Design review of a minibinder against a transcriptional regulator

The target is a transcriptional regulator, and the sequence used here may be a single domain of it: MAELDFDNVNMGSLFPEVDAGATLQNVTHFLSVVLPKMVRISGQSMSDLKSPSYDGMPKSQPSGNATESRIVRRLYAEEVVKRTIQAIKHCDKDCQNILDELYLQELSDTMCFMDLGFSESSYFHVWKPKALLQFADCYMLDDLHIFKKSSFDAV

The site is largely helical. It includes the target's stretch from Asn26 to Ile41 and another from Arg73 to Arg83, along with a loop running from Leu141 to Phe147.

The starting binder has 63 residues and faces the site with two helices: DIPAEELLPFFEDMLAEYQNQIAAGRLSPEEERKNRGGASFFRNQVAKHRAILARQRAANGEQ

Structure prediction before any mutation:
């Protein structure tokens, strides 16, 4: 039965297990490399995102002649930016502060943990990983989790 | 939102852009790291959306 076996079966053994290290790396790549690219494709700048009143909406309309593929590209980029801002706002307050300072304000790790009052050790081992994983949990456009391969998945 | 069949060509183009920059061999170590990260991300997106399309076609392929 399906009730089945929840009491007797580790759900992780029936489904791909999350690779936490790969997930942290993927989210870091997304926020540090992909997001700035999507901001530019959407016709915005990172300085627009640094504004306290920014809500994910473009402040200006795109102009010029665009092909259908350029329109899809821009629509996706706009959605990525919007969903990124929404996901950050849905994280716990300390995690939200880390993500904002590190990836929207583009501060260094050192400036971030000093400003927020974390020790260096707790920042790197606890708070930054927690913030990145919460972001992945809150980001609704795509699943940023990376899963470990298993013989079940390989079939 | 945007259908996977419209997104997949965009993701493939993005992946190719990062791969081409790496292959050109003119990047600093820091730039190479960033381009490898972008390539890694879009490789995951391509795989995901190909799987989505394969499931959609299987669901519709009995028509």
């Amino acid at each position: 039965m399906a009730e089945l076996d929840f009491d007797n079966v580790n759900m992780g053994s029936l489904f791909p297990e999350v690779d936490a290290g790969a997930t942290l790396q993927n989210v870091t790549h997304f926020l540090s490399v992909v997001l700035p690219k999507m901001v530019r494709i959407s016709g915005q700048s990172m300085s627009d995102l640094k504004s306290p009143s920014y809500d994910g909406m473009p402040k200006s309309q795109p102009s010029g002649n665009a092909t259908e593929s350029r329109i899809v590209r821009r629509l996706y980029a706009e959605e990525v930016v919007k969903r990124t801002i929404q996901a950050i706002k849905h994280c716990d307050k300390d995690c939200q502060n880390i993500l904002d300072e590190l990836y929207l304000q583009e501060l260094s790790d050192t400036m971030c943990f000093m400003d927020l009052g974390f020790s260096e050790s707790s920042y790197f081992h606890v708070w930054k990983p927690k913030a990145l994983l919460q972001f992945a949990d809150c980001y609704m456009l795509d699943d940023l989790h990376i899963f470990k391969k298993s013989s079940f998945d390989a079939v | 939102d945007i259908p996977a069949e419209e997104l997949l060509p965009f993701f493939e183009d993005m992946l190719a852009e990062y791969q081409n920059q790496i292959a050109a061999g003119r990047l600093s170590p820091e730039e190479e790291r960033k381009n490898r990260g972008g390539a890694s991300f879009f490789r995951n997106q391509v795989a995901k959306h190909r799987a989505i399309l394969a499931r959609q076609r299987a669901a519709n392929g009995e028509q």

Every structure and every effect on binding described here comes from a computer prediction, and none has been measured. Each step makes one or two changes to the parent sequence, meaning the best design up to that point, and is judged against it. Changes are always in the binder.

The first step is F10G, in the binder's first helix, where Phe10 lies against the target's Met38, Arg73 and Tyr76. The variant is predicted to bind far less avidly than the parent sequence, and it is dropped. No reliable placement on the target emerges. Glycine removes the whole ring and is also a poor helix former, so lost packing and a less stable helix may both contribute.

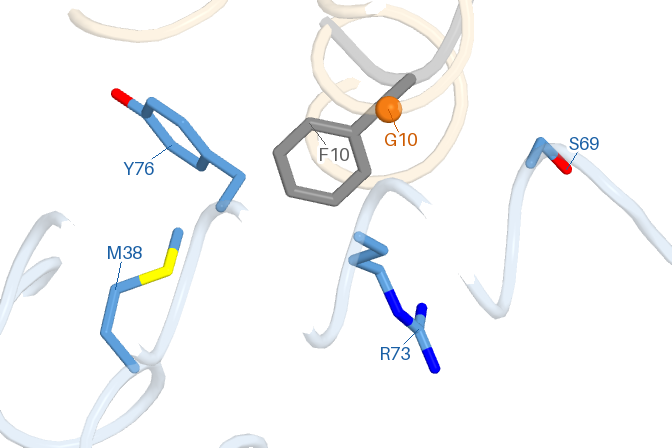
F10G beside the target's Met38, Arg73 and Tyr76, with the old side chain in gray, the new residue in orange and the target's residues in blue. Here and below, any dashes link polar atoms that lie close in one sampled model; the text follows the consensus of the predictions, so the two can differ.

K34W alters the second helix, where the binder's Lys34 rests on the target's Val33. Under this change, predicted binding is much worse, and Lys34 stays. The bound arrangement becomes uncertain. A lysine can lay its slender carbon chain over a valine and leave its charge in water, whereas a broad, rigid indole may not fit the same space.

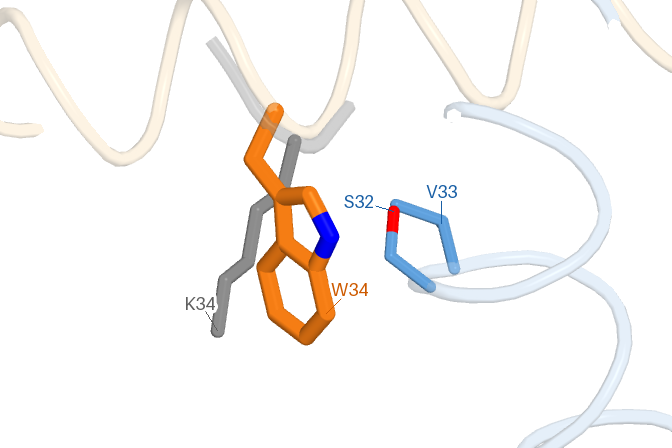
K34W, with the variant superimposed on the parent's pose, near the target's Ser32 and Val33.

F42A shortens the binder's Phe42, which sits against the target's Val34. The modelled complex is far looser than with the parent sequence, so the change is discarded. The variant has no dependable docked position. Since alanine suits a helix well, the likelier cause is the loss of hydrophobic bulk, either against the target or within the binder.

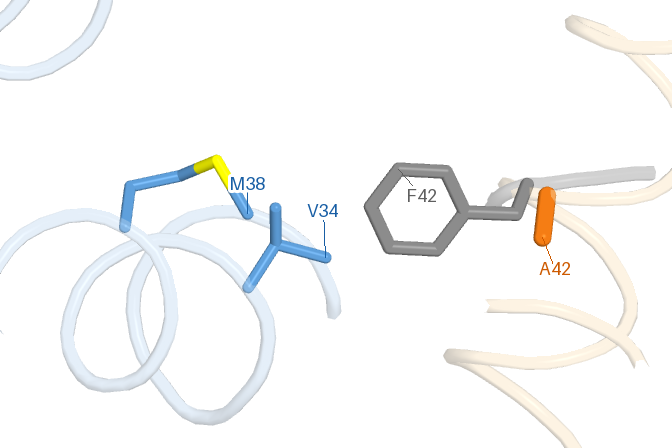
F42A with the target's Val34 and Met38.

G37A adds a methyl group to the binder's Gly37, a second-helix residue that only grazes the target's His29. This variant is expected to bind more avidly and becomes the parent sequence. Ala37 nestles against that histidine and forms a backbone hydrogen bond with it. Elsewhere, the binder's Met14 meets the target's Ile41, its Asn44 meets the target's Ile146, and its His49 hydrogen bonds to the target's Asp142. Alanine probably fills a small gap and steadies the helix, which could account for the distant gains.

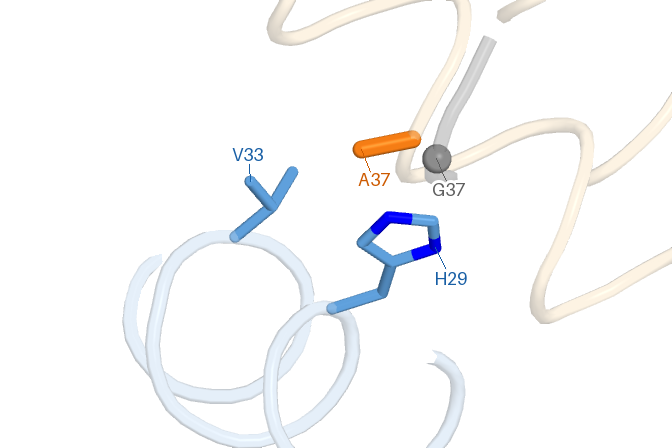
G37A with the target's His29 and Val33.

The next step pairs Q21E with H49K. The binder's Gln21, in the first helix, has no lasting contact with the target, while His49, in the second, has the hydrogen bond to the target's Asp142. Computed binding is better, and both changes are carried forward. Glu21 remains out of contact, and Lys49 only brushes the aspartate in this model, so the contacts do not explain the gain. A positive charge near the acidic loop is plausibly helpful, but neither change is tested alone.

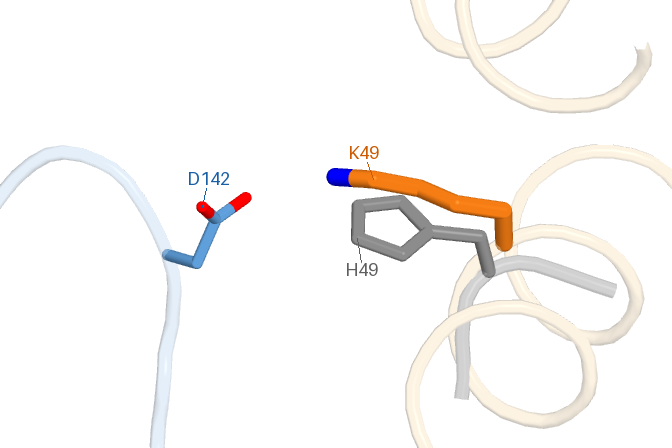
H49K with the target's Asp142.

E17V and A37L come together. The binder's Glu17, in the first helix, forms salt bridges with the target's Lys37 and Arg73, and its Ala37 touches the target's His29. The complex is predicted to be much looser, and neither change is kept. Val17 scarcely reaches the target's Lys37, while Leu37 still meets the histidine. New salt bridges, from the binder's Asp13 and Lys49 to the target's Arg73 and Asp142 respectively, do not compensate. The lost charge, valine's low helix preference and leucine's size are all possible causes.

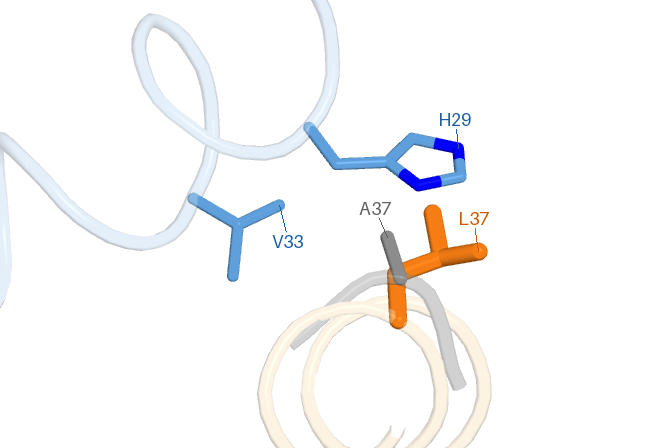
A37L with the target's His29 and Val33.

A37N and G38M alter neighbors in the binder's second helix: Ala37, against the target's His29, and Gly38, in faint contact with the target's Val33 and Val34. The variant is expected to bind far less avidly than the parent sequence and is set aside. It cannot be placed on the target with confidence. The helix probably passes too close here for larger side chains, though this step cannot apportion the blame.

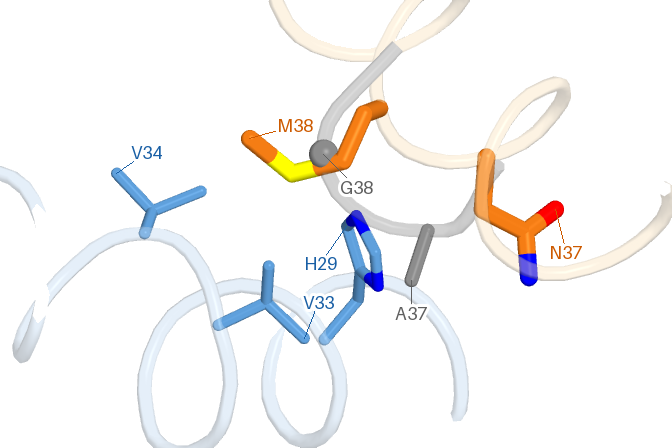
G38M and A37N with the target's His29, Val33 and Val34.

F11N puts a small polar residue in place of the binder's Phe11, which leans on the target's Tyr76 from the first helix. Under F11N, predicted binding improves, and the change joins the parent sequence. Asn11 itself makes only glancing contact with the target's Asp142. However, the binder's Asp1 gains a salt bridge to the target's Arg83, and its Ile2 settles on the target's Glu79 and Leu141, while its Phe10 leaves the target's Arg73. Removing the ring may let the amino-terminal end seat more favorably.

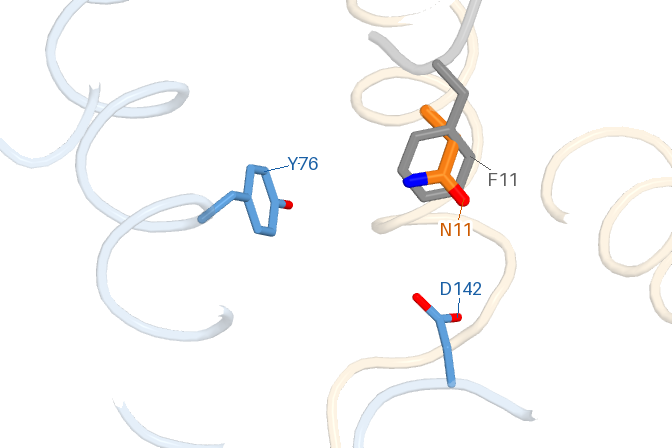
F11N with the target's Tyr76 and Asp142.

E6V and F10W both fall in the first helix. The binder's Glu6 has a backbone hydrogen bond with the target's Tyr76, and its Phe10 touches that tyrosine and the target's Met38. The modelled complex is about as tight as before, so the parent sequence stands. Val6 has no steady partner, and Trp10 lies on the target's Val72 and Tyr76. The tyrosine gains contacts with the binder's Asn11, Met14 and Phe42 but loses the one with Ile2. The pair seems to exchange one set of contacts for another of similar worth.

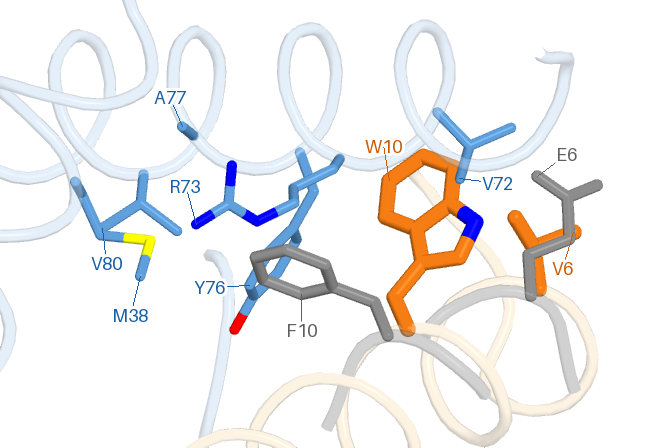
F10W and E6V with the target's Met38, Val72, Arg73 and Tyr76.

D1A and K34I remove two charges from the binder: Asp1, paired with the target's Arg83, and Lys34, lying over the target's Val33. The variant is predicted to bind about as well as the parent sequence and is not adopted. Ala1 lightly touches the target's Met140 and Leu141, Ile34 keeps the valine contact, and several other contacts shift. The terminal salt bridge appears dispensable, unless the two changes offset each other.

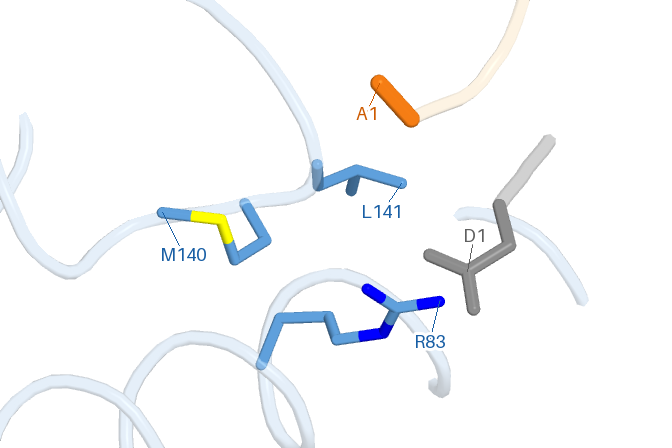
D1A with the target's Arg83, Met140 and Leu141.

F41Y adds a hydroxyl to the binder's Phe41, which projects from the second helix among the target's Asn26, Phe30, Val34 and Leu144. Computed binding is essentially unaffected, and Phe41 is retained. Tyr41 touches the same residues, suggesting that the ring does the work and the hydroxyl is merely accommodated.

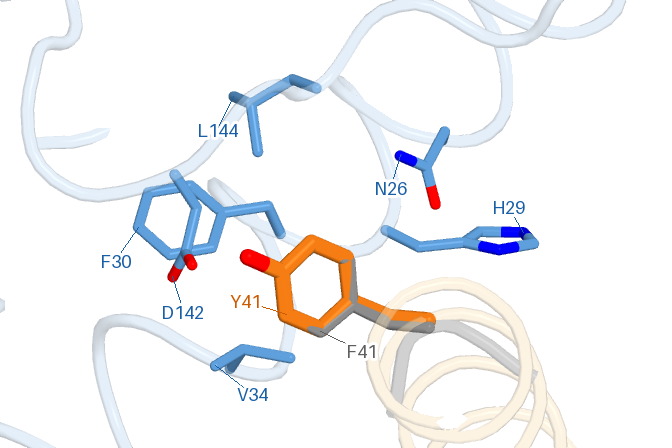
F41Y with the target's Asn26, Phe30, Val34 and Leu144.

F41D replaces the same ring, in the same surroundings, with a short acidic side chain. The complex is expected to be far looser than with the parent sequence, and the change is rejected. No trustworthy bound structure results. Aspartate would leave this mostly hydrophobic pocket unfilled and bring a charge into it, which fits with phenylalanine and tyrosine both being acceptable.

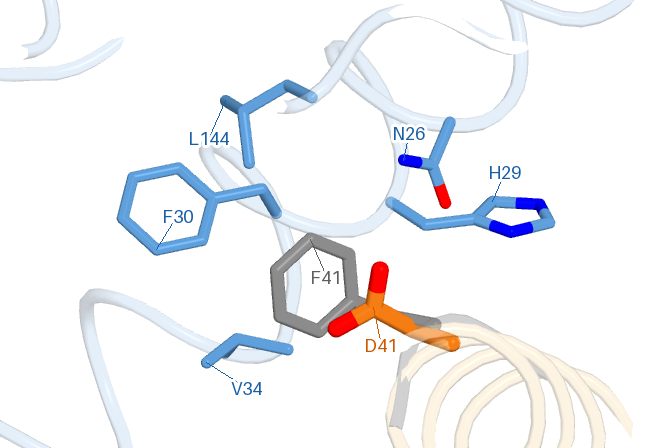
F41D, with the variant superimposed on the parent's pose, among the target's Asn26, Phe30, Val34 and Leu144.

Q45N shortens the binder's Gln45, a second-helix residue that hydrogen bonds to the backbone of the target's Asp143. The variant is modelled as binding about as well as the parent sequence, which is unchanged. Asn45 instead touches and hydrogen bonds to the target's Asp142. The loop apparently offers a partner to an amide of either length.

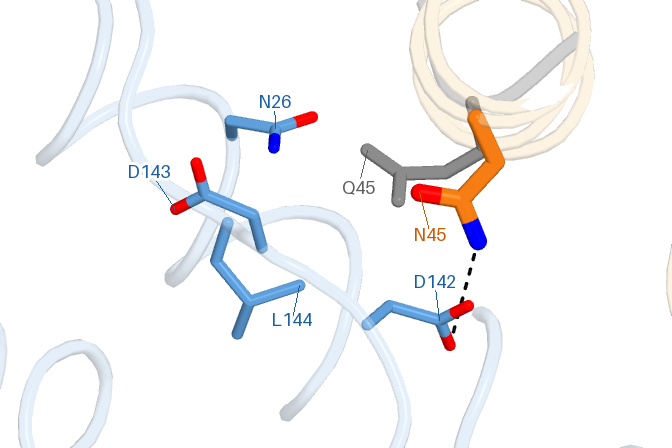
Q45N with the target's Asn26, Asp142, Asp143 and Leu144.

K48H lies one turn further on, where the binder's Lys48 makes a salt bridge with the target's Asp143 and a hydrogen bond to the backbone of the target's His145. Predicted binding stays much the same, and the lysine remains. His48 rests against the aspartate, and the binder's Gln45 gains a hydrogen bond to the target's Asn26. These contacts may compensate, or the original charge pair may be worth little in competition with water.

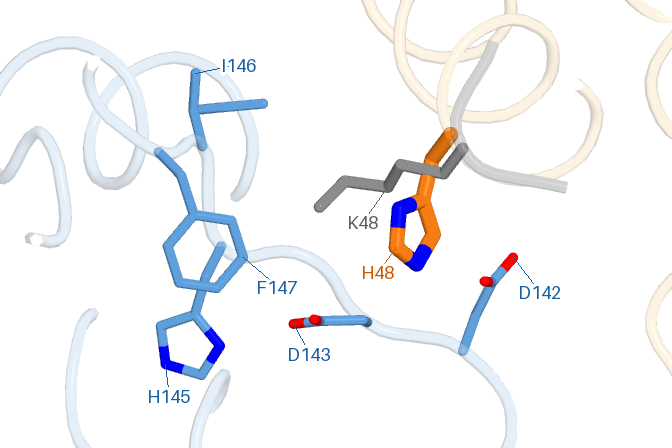
K48H with the target's Asp142, Asp143 and His145.

S40Q and N60E are both in the binder's second helix, where Ser40 just reaches the target's His29 and Asn60 has no regular contact. The computed complex is about as tight as with the parent sequence, and neither change is taken up. Gln40 lies more fully against the histidine, while Glu60 stays clear of the target. The added contact seems to bring little net benefit.

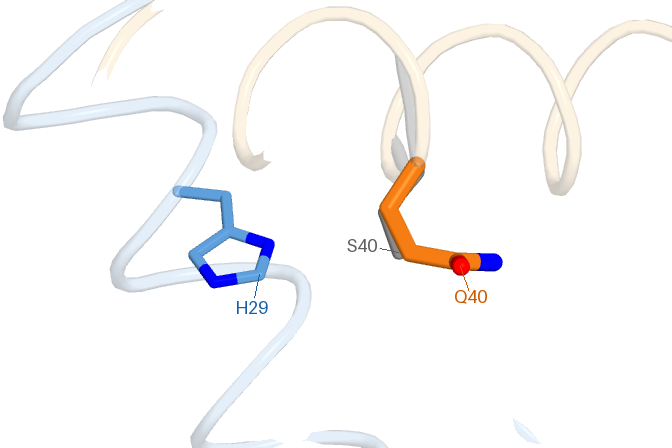
S40Q with the target's His29.

K34M returns to the binder's lysine over the target's Val33. The variant is expected to bind about as avidly as the parent sequence, so Lys34 is kept. Met34 preserves the contact. Taken with the isoleucine and tryptophan variants, this suggests that the position suits a moderately sized aliphatic chain, with or without a positive charge.

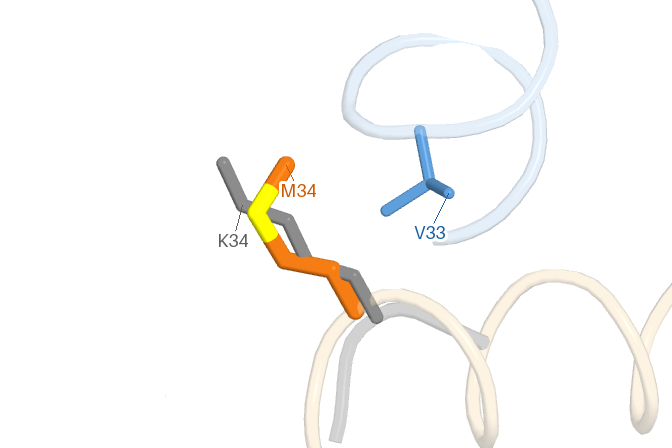
K34M with the target's Val33.

E17Q neutralizes the binder's Glu17, the salt-bridge partner of the target's Lys37 and Arg73. Under this change, predicted binding is about the same, and the parent sequence stands. Gln17 hardly touches either residue, but the target's Arg73 now pairs with the binder's Asp13 and contacts the binder's Phe10 and Met14. A nearby acid may therefore substitute. Lost charge alone now looks a less likely explanation for the result of E17V with A37L, although that step had a different parent.

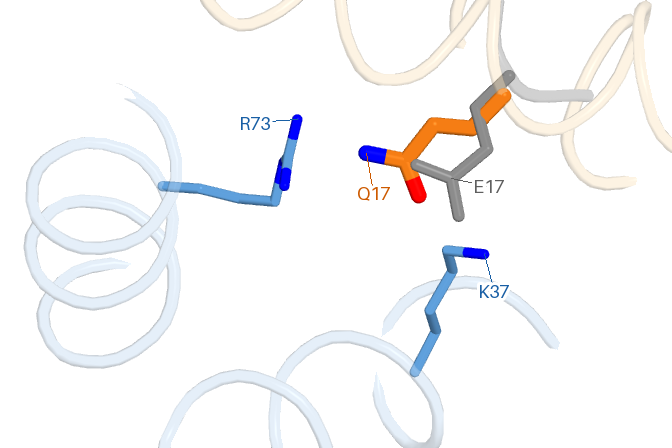
E17Q with the target's Lys37 and Arg73.

G38L places a branched side chain at the binder's Gly38, which skims the target's Val33 and Val34. The complex is predicted to be far looser, and the change is dropped. The binder no longer has a well-defined position on the target. This single change supports the inference from A37N with G38M that position 38 has too little room for a large side chain, even a hydrophobic one.

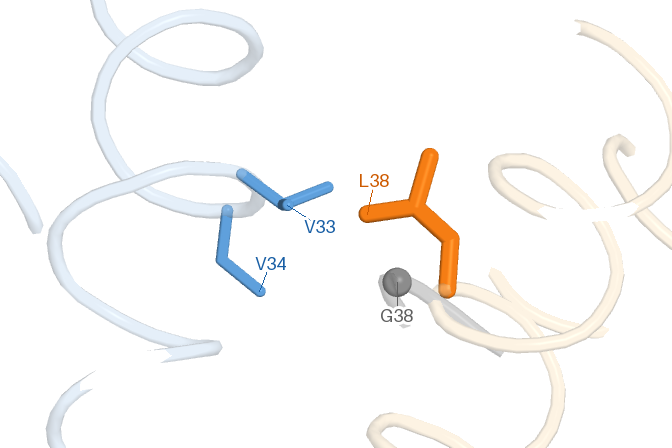
G38L with the target's Val33 and Val34.

The best design overall carries F11N, Q21E, G37A and H49K. It is predicted to bind far better than the starting binder, and its interface is modelled with confidence. Its sequence is: DIPAEELLPFNEDMLAEYQNEIAAGRLSPEEERKNRAGASFFRNQVAKKRAILARQRAANGEQ

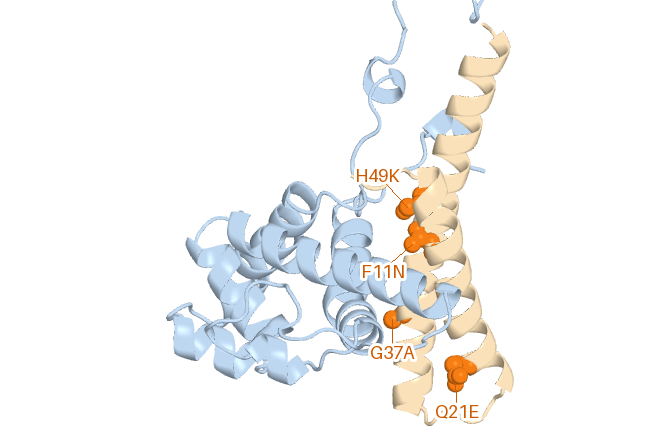
The whole final complex, with the target in pale blue, the binder in pale orange and the side chains that differ from the start as orange spheres.

The predictions favor a binder that brings aromatic rings to the target's hydrophobic helical surface. The binder's Phe10 covers the target's Met38 and Tyr76, its Phe41 sits among the target's Phe30, Val34 and Leu144, and its Phe42 adjoins the target's Val34. Tyrosine serves at position 41, and tryptophan is tolerated at 10 alongside E6V. Position 11 differs, with asparagine preferred to phenylalanine. Where the second helix passes the target's His29, Val33 and Val34, the favored binder residues are alanine at 37, glycine at 38 and a medium-sized chain such as lysine or methionine at 34.

Around this core, the modelled interface pairs the binder's Asp1 with the target's Arg83 and the binder's Glu17 with the target's Lys37 and Arg73. The binder's Gln45, Lys48 and Lys49 face the target's Asp142 and Asp143, with both lysines forming salt bridges in the final model. The polar positions look fairly forgiving, since conservative changes at 17, 45 and 48 leave predicted binding about level. The predictions argue against stripping the rings from positions 10, 41 or 42, putting an acid at 41, placing tryptophan at 34, or crowding position 38 with a large side chain.